# Reading a nanobody interface on the Alsin VPS9 domain

The target, the VPS9 domain of human Alsin: KQPDIALLGFLGVQRKFWPATLSILGESKKVLPTTKDACFASAVECLQQISTTFTPSDKLKVIQQTFEEISQSVLASLHEDFLWSMDDLFPVFLYVVLRARIRNLGSEVHLIEDLMDPYLQHGEQGIMFTTLKACYYQIQREKLN

The starting binder, a 124-residue nanobody: EVQLLESGGGEVQPGGSLRLSCAASGFSVSSYFMSWYRQAPGKQREWVSTIFSLDLTDYAESVKGRFTISRDNAKNTLYLQMSSLRAEDTAVYYCARNAWLTTREGLTLVAEVWGQGTLVTVKP

Computed backbone of the complex, before any changes:
Amino acid sequence: KQPDIALLGFLGVQRKFWPATLSILGESKKVLPTTKDACFASAVECLQQISTTFTPSDKLKVIQQTFEEISQSVLASLHEDFLWSMDDLFPVFLYVVLRARIRNLGSEVHLIEDLMDPYLQHGEQGIMFTTLKACYYQIQREKLN
Amino acid sequence: EVQLLESGGGEVQPGGSLRLSCAASGFSVSSYFMSWYRQAPGKQREWVSTIFSLDLTDYAESVKGRFTISRDNAKNTLYLQMSSLRAEDTAVYYCARNAWLTTREGLTLVAEVWGQGTLVTVKP
């Protein structure tokens, strides 16, 4: 059992972050004014702390907590356990990264990549970091408009 | 039906190479986190490698630099290219479709679909 992309759109994520999914749903404007900021505000605030931590380990903990905040926000709406595919998770995390407006995201990614303990690279934190790295690359591609 | 079918295992000399394949049906490999795991006799199954969006990859430290995960979206197939093989690489290799599972206890990486496995034997 995994979250439906349409359900994630229902949680008020802006259409431009899931253009194919939200355009299929057709009604993102009806959802946005009342629920948009509440869906992932805690995750956005959490991710913003990446700029105020110093060590790669602490930055990885911020990333992990951000994933947990996203997960708990969706759980609170669905009221049941659920699975995330890559197609489900990536747009949501990308939205949170964009909302966080981290000034030097590239520098944060490179610092973690260059200095992260190799032991941590193969655990859940490493996979979460790789997801952030994918978001960073997607953002760079989108800025070329 | 969702299925994963591994192939390409066999016997190889130390230092040799093999390429494992995992043909997927019932879903698109491009839409999921896809991984290889392995299980040596008498040991627990261990993670080997995962491929992510934008074909970013990650590897267990014991195989980094020697193994390469990849996929061919047109063939809906996942690959593991293994080189510089060692006796400790002897194991049954499984491909898996991963997802993150959310519960009240938190977020956990799980393997929701497994293949049947393919045996790799590196001769001593």
């Amino acid at each position: 059992k995994q979250p439906d992309i349409a359900l994630l759109g229902f949680l008020g994520v802006q259409r431009k972050f899931w253009p194919a999914t939200l355009s299929i749903l057709g009604e993102s404007k009806k959802v946005l004014p009342t629920t948009k900021d509440a869906c992932f505000a805690s995750a956005v605030e959490c991710l913003q702390q990446i700029s105020t931590t110093f060590t790669p380990s602490d930055k990885l903990k911020v990333i992990q907590q951000t994933f947990e905040e996203i997960s708990q926000s969706v759980l609170a709406s669905l009221h049941e356990d659920f699975l995330w595919s890559m197609d489900d998770l990536f747009p949501v995390f990308l939205y949170v990264v964009l909302r966080a407006r981290i000034r030097n995201l590239g520098s944060e990614v490179h610092l973690i990549e260059d200095l992260m303990d190799p032991y941590l690279q193969h655990g859940e934190q490493g996979i979460m970091f790789t997801t952030l790295k994918a978001c960073y690359y997607q953002i760079q591609r989108e800025k070329l408009n | 039906e969702v299925q994963l079918l591994e192939s390409g295992g066999g016997e190889v000399q130390p230092g040799g190479s093999l390429r494992l394949s995992c043909a997927a049906s019932g879903f698109s490999v491009s839409s999921y986190f896809m991984s290889w795991y392995r299980q040596a006799p008498g040991k627990q199954r261990e993670w080997v490698s995962t491929i992510f969006s934008l074909d970013l990859t990650d590897y267990a430290e014991s195989v980094k630099g020697r193994f390469t995960i990849s996929r061919d979206n047109a063939k809906n197939t996942l690959y593991l290219q293994m080189s510089s093989l060692r006796a400790e690489d002897t194991a049954v290799y499984y491909c898996a479709r991963n997802a993150w599972l959310t519960t009240r206890e938190g977020l956990t990486l799980v393997a929701e679909v497994w293949g049947q496995g393919t045996l790799v034997t590196v001769k001593p």

The target site is mostly helical, with a short strand from Phe82 to Trp84. The binder's CDR3 loop lies along that strand, CDR1 meets target Ser85 to Asp87, and CDR2 faces the helix bearing target Ile127 to Tyr137. Numbering is sequential along each chain and follows no antibody scheme.

All structures and outcomes here are computed, not measured. Each trial edits the parent, meaning the best binder so far.

## Trial 1

Suppose threonine 103 to histidine were present. Would the nanobody become a poorer binder?

Prediction: No, about as good as before. The parent stays.

This CDR3 residue loses its packing against target Asp81 but keeps its backbone hydrogen bond to target Gln72, which may explain the tolerance.

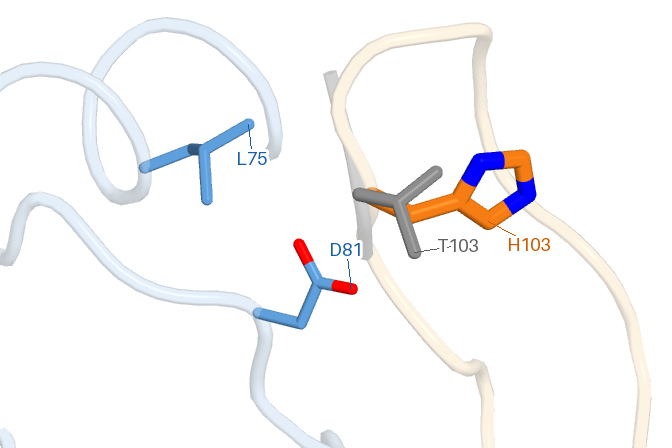
Threonine 103 (gray) to histidine (orange), with target Leu75 and Asp81 (blue). Only one of the repeated predictions is pictured each time, with dashes for its possible hydrogen bonds; the description keeps to bonds found in a majority of the models.

## Trial 2

Do tryptophan 100 to phenylalanine and threonine 102 to phenylalanine compromise recognition of the target?

Prediction: Yes, severely. Neither is kept.

In the parent, both CDR3 residues hydrogen-bond to the target strand and pack beside it. The variant cannot be placed reliably on the target, so no new contacts show which edit is responsible.

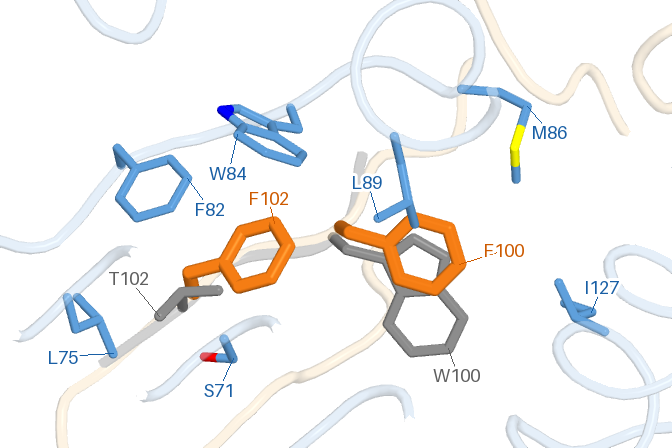
Tryptophan 100 and threonine 102 to phenylalanine, with target Ser71, Phe82, Trp84 and Ile127.

## Trial 3

Does serine 31 to asparagine push the predicted affinity up or down?

Prediction: Down. Serine stays.

Both residues hydrogen-bond from CDR1 to target Met86 and Asp87, and asparagine adds packing on Asp87. Elsewhere, binder Leu54 leaves target Ala134 and binder Ala99 leaves target Leu83, so the larger side chain may alter how the binder sits.

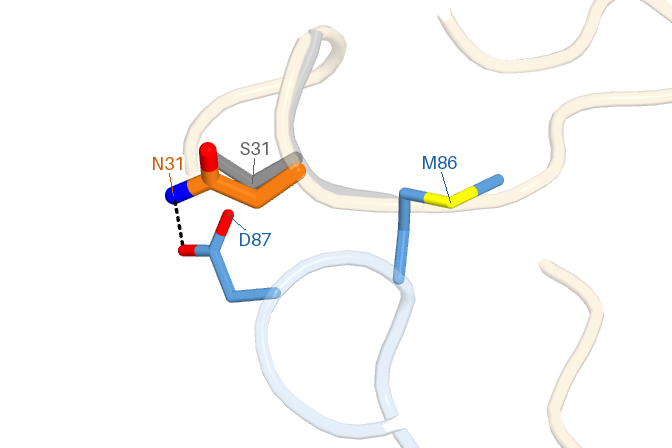
Serine 31 to asparagine, with target Met86 and Asp87.

## Trial 4

Suppose threonine 57 to alanine were present. Would this make a poorer binder?

Prediction: No, a better one. It becomes the parent.

Neither side chain at this CDR2 position touches the target steadily. Nearby, binder Leu54 gains packing on target Tyr137 and binder Asp58 a hydrogen bond to target Thr130, suggesting an indirect effect through the loop.

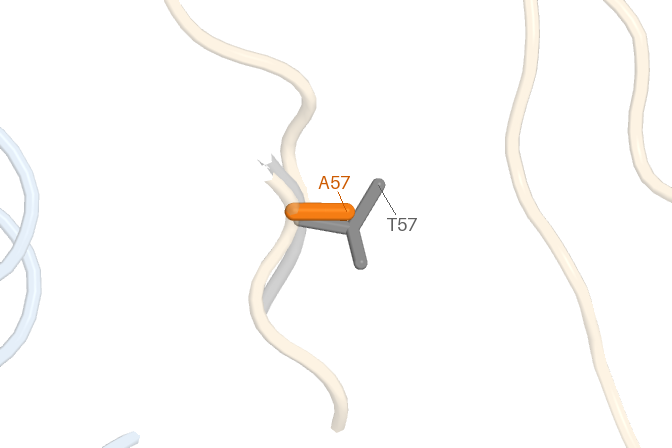
Threonine 57 to alanine, with no target residue near enough to draw.

## Trial 5

Do leucine 56 to valine and threonine 102 to alanine compromise recognition?

Prediction: Yes, greatly. Both are dropped.

In CDR2, Val56 no longer reaches target Lys133. Binder Ala102 holds on to target Phe82 but gives up hydrogen bonds to Ser71 and Trp84 and packing on Leu75. Alanine may be too small here, though the edits are not separated.

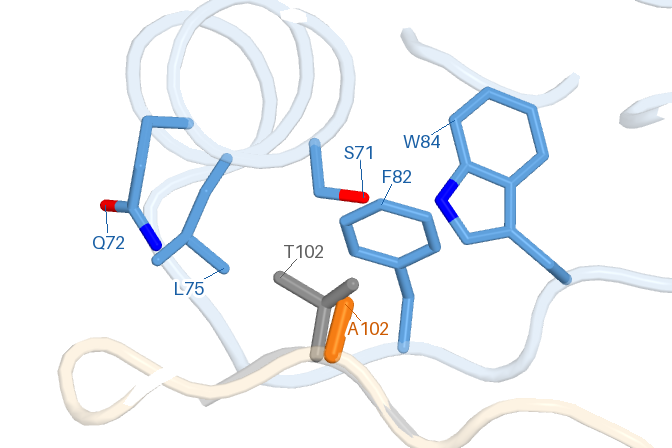
Threonine 102 to alanine, with target Ser71, Leu75, Phe82 and Trp84.

## Trial 6

Which way do leucine 56 to asparagine and tryptophan 100 to phenylalanine push the modelled affinity?

Prediction: Far down. The parent stands.

The binder's polar Asn56 keeps target Thr130 but loses Lys133, Ala134 and Tyr137. Binder Phe100 retains most of tryptophan's contacts but misses target Glu124. Reduced packing at either position could contribute.

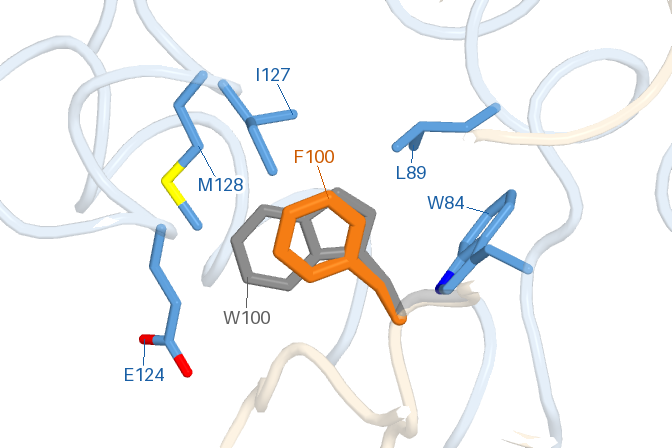
Tryptophan 100 to phenylalanine, with target Trp84, Leu89, Glu124, Ile127 and Met128.

## Trial 7

With serine 31 to isoleucine, would the nanobody be a poorer binder?

Prediction: Yes, a far poorer one. Serine remains.

The binder shifts on the target. Its residue 31 loses the hydrogen bonds to target Met86 and Asp87 and rests against Phe90 and Ala134 instead. A bulky nonpolar side chain seems ill suited to serine's close polar contact.

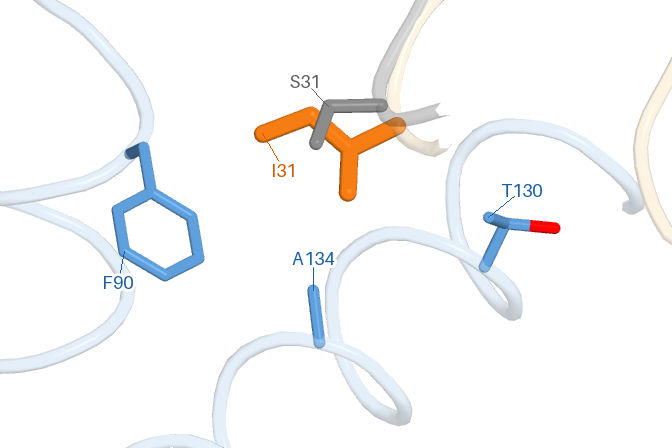
Serine 31 to isoleucine, with the old binder overlaid on the new pose, beside target Phe90, Thr130 and Ala134.

## Trial 8

Does serine 53 to lysine compromise recognition?

Prediction: No, recognition improves. Lysine is carried forward.

In CDR2, Ser53 touches only target Phe90. Lysine keeps that contact, packs against target Met86 and forms a salt bridge with Asp87. Its long hydrocarbon stem and positive tip appear to suit a nonpolar patch bordered by an acid.

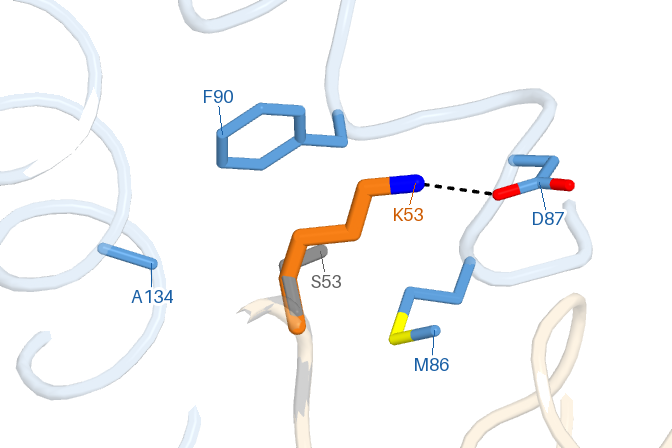
Serine 53 to lysine, with target Met86, Asp87 and Phe90.

## Trial 9

In your view, do leucine 56 to valine and leucine 101 to arginine raise or lower the expected affinity?

Prediction: They lower it. Neither is kept.

Binder Val56 again loses target Lys133, while Arg101 in CDR3 lies against target Leu83 as leucine does. Binder Ala99 also slips off that residue. Several small packing losses may add up.

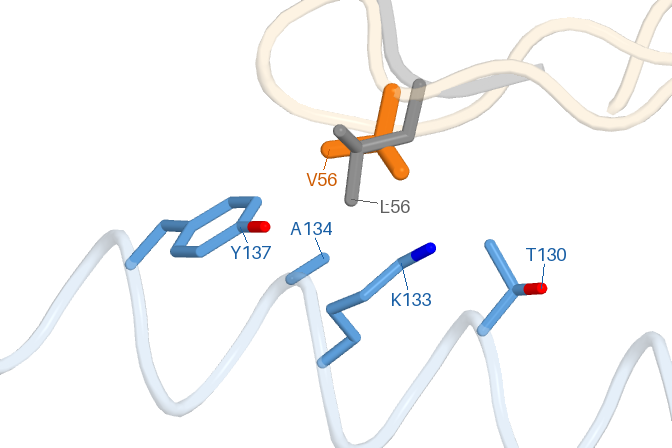
Leucine 56 to valine, with target Thr130, Lys133, Ala134 and Tyr137.

## Trial 10

Suppose threonine 102 to isoleucine and leucine 107 to isoleucine were present. Would the binder be poorer?

Prediction: No, about as good. The parent is retained.

Binder Ile102 lacks threonine's side-chain hydrogen bonds but packs against target Ser71, Phe82 and Trp84. Further along CDR3, Ile107 trades a backbone hydrogen bond to target Glu68 for packing. Isoleucine branches like threonine, so shape may stand in for the hydroxyl at 102.

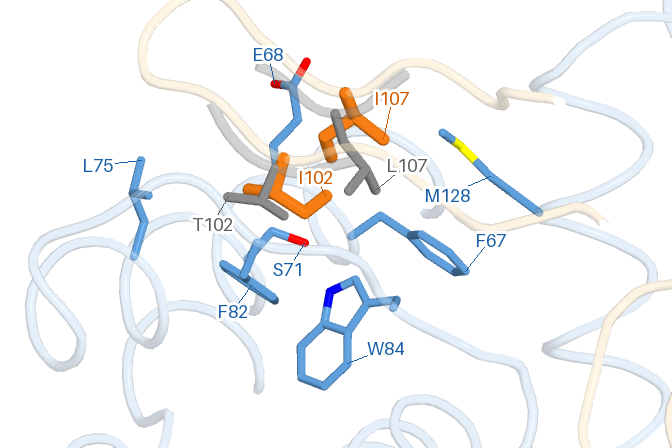
Threonine 102 and leucine 107 to isoleucine, with target Phe67, Glu68, Ser71, Phe82 and Trp84.

## Trial 11

Do serine 31 to isoleucine and arginine 104 to tryptophan compromise recognition?

Prediction: Yes, recognition suffers. Both are discarded.

This time binder Ile31 keeps the backbone hydrogen bonds, but it cannot make serine's side-chain bond to target Asp87. In CDR3, Trp104 only grazes target Leu75, where arginine packs. Either loss could matter.

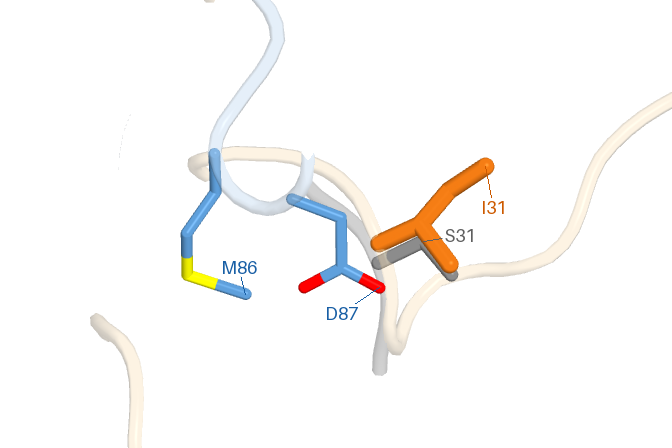
Serine 31 to isoleucine, with target Met86 and Asp87.

## Trial 12

Does alanine 57 to threonine push the computed affinity up or down?

Prediction: Neither direction, it seems. Alanine stays.

This reversal of trial 4 still makes no steady target contact, and a few contacts lapse elsewhere. Alanine's earlier advantage may depend on the surrounding sequence; the contacts do not settle it.

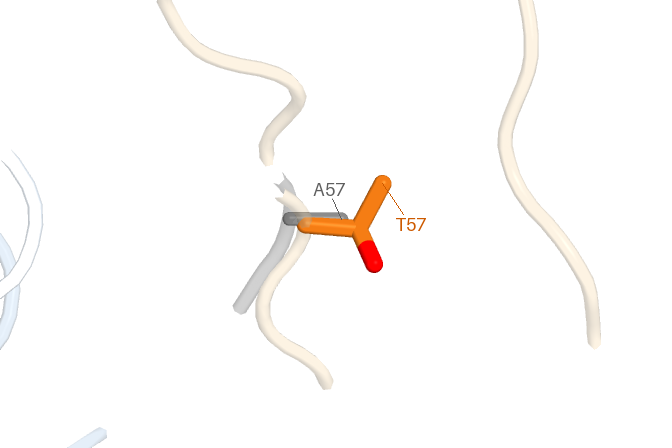
Alanine 57 to threonine, with no target residue near enough to draw.

## Trial 13

Suppose phenylalanine 52 to valine and valine 110 to isoleucine were present. Would this be a poorer binder?

Prediction: No, a slightly better one. Both edits join the parent.

In CDR2, Val52 keeps target Thr130 and exchanges Ile127 for Met86, while binder Trp47 and Thr50 take over target Ile127. In CDR3, the longer Ile110 packs against target Leu83, which valine only brushes. Neither edit can be credited alone.

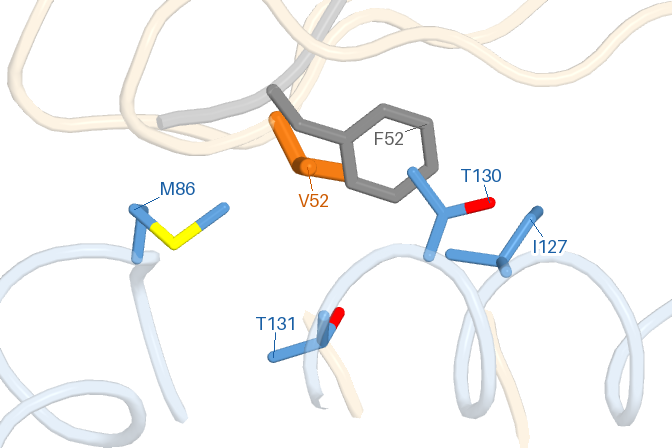
Phenylalanine 52 to valine, with target Met86, Ile127 and Thr130.

## Trial 14

On this parent, do leucine 56 to valine and leucine 101 to arginine compromise recognition?

Prediction: No, it is essentially unaffected. The parent stays.

Unlike in trial 9, binder Val56 reaches target Lys133 and binder Arg101 forms a salt bridge with target Asp81. These contacts may offset packing lost elsewhere. The same edits can fare differently on different parents.

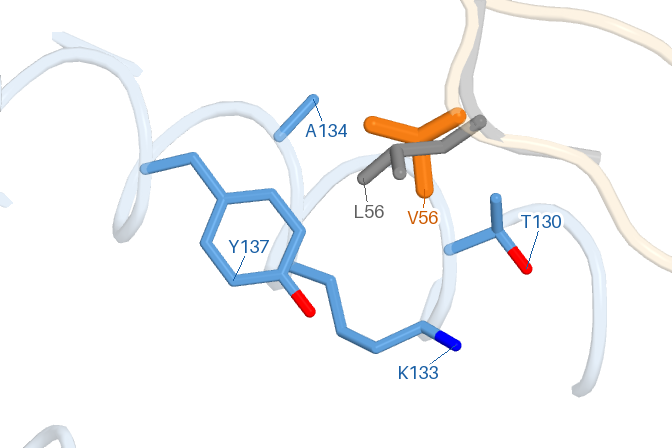
Leucine 56 to valine, with target Thr130, Lys133, Ala134 and Tyr137.

## Trial 15

Would you expect lysine 53 to phenylalanine and tryptophan 100 to asparagine to move the predicted affinity up or down?

Prediction: Down. Neither is adopted.

Binder Phe53 still packs against target Met86 and Phe90 but forfeits the salt bridge. Binder Asn100 keeps only target Trp84, losing Leu89, Glu124, Ile127 and Met128. Lost charge and lost bulk are both plausible causes.

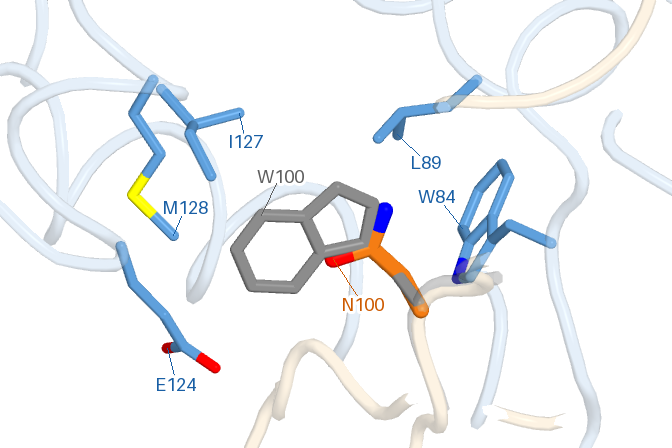
Tryptophan 100 to asparagine, with target Trp84, Leu89, Glu124, Ile127 and Met128.

## What this target wants

The best design comes from trial 13 and is predicted to be far better than the start. It carries phenylalanine 52 to valine, serine 53 to lysine, threonine 57 to alanine and valine 110 to isoleucine.

Its sequence: EVQLLESGGGEVQPGGSLRLSCAASGFSVSSYFMSWYRQAPGKQREWVSTIVKLDLADYAESVKGRFTISRDNAKNTLYLQMSSLRAEDTAVYYCARNAWLTTREGLTLIAEVWGQGTLVTVKP

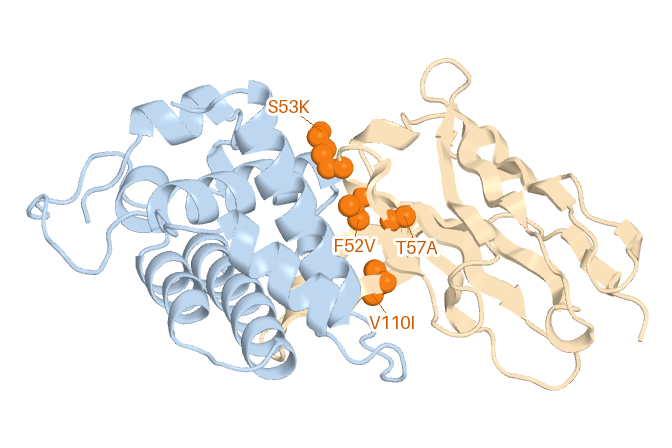
The final complex, with the target pale blue, the binder pale orange and side chains that differ from the start as orange spheres.

The predictions favor a CDR3 hydrogen-bonded along the target strand, with tryptophan at binder position 100 and a medium, branched side chain at 102, though both positions are tested only in paired edits. They favor a small polar serine at binder 31 and a lysine at 53, both engaging target Asp87. More tentatively, they favor aliphatic residues at binder 52 and 56 against the target helices, and at 110 against target Leu83.

The changes to avoid are bulkier residues at binder 31 and, judging from paired edits, smaller residues at 100, alanine or phenylalanine at 102, and asparagine at 56.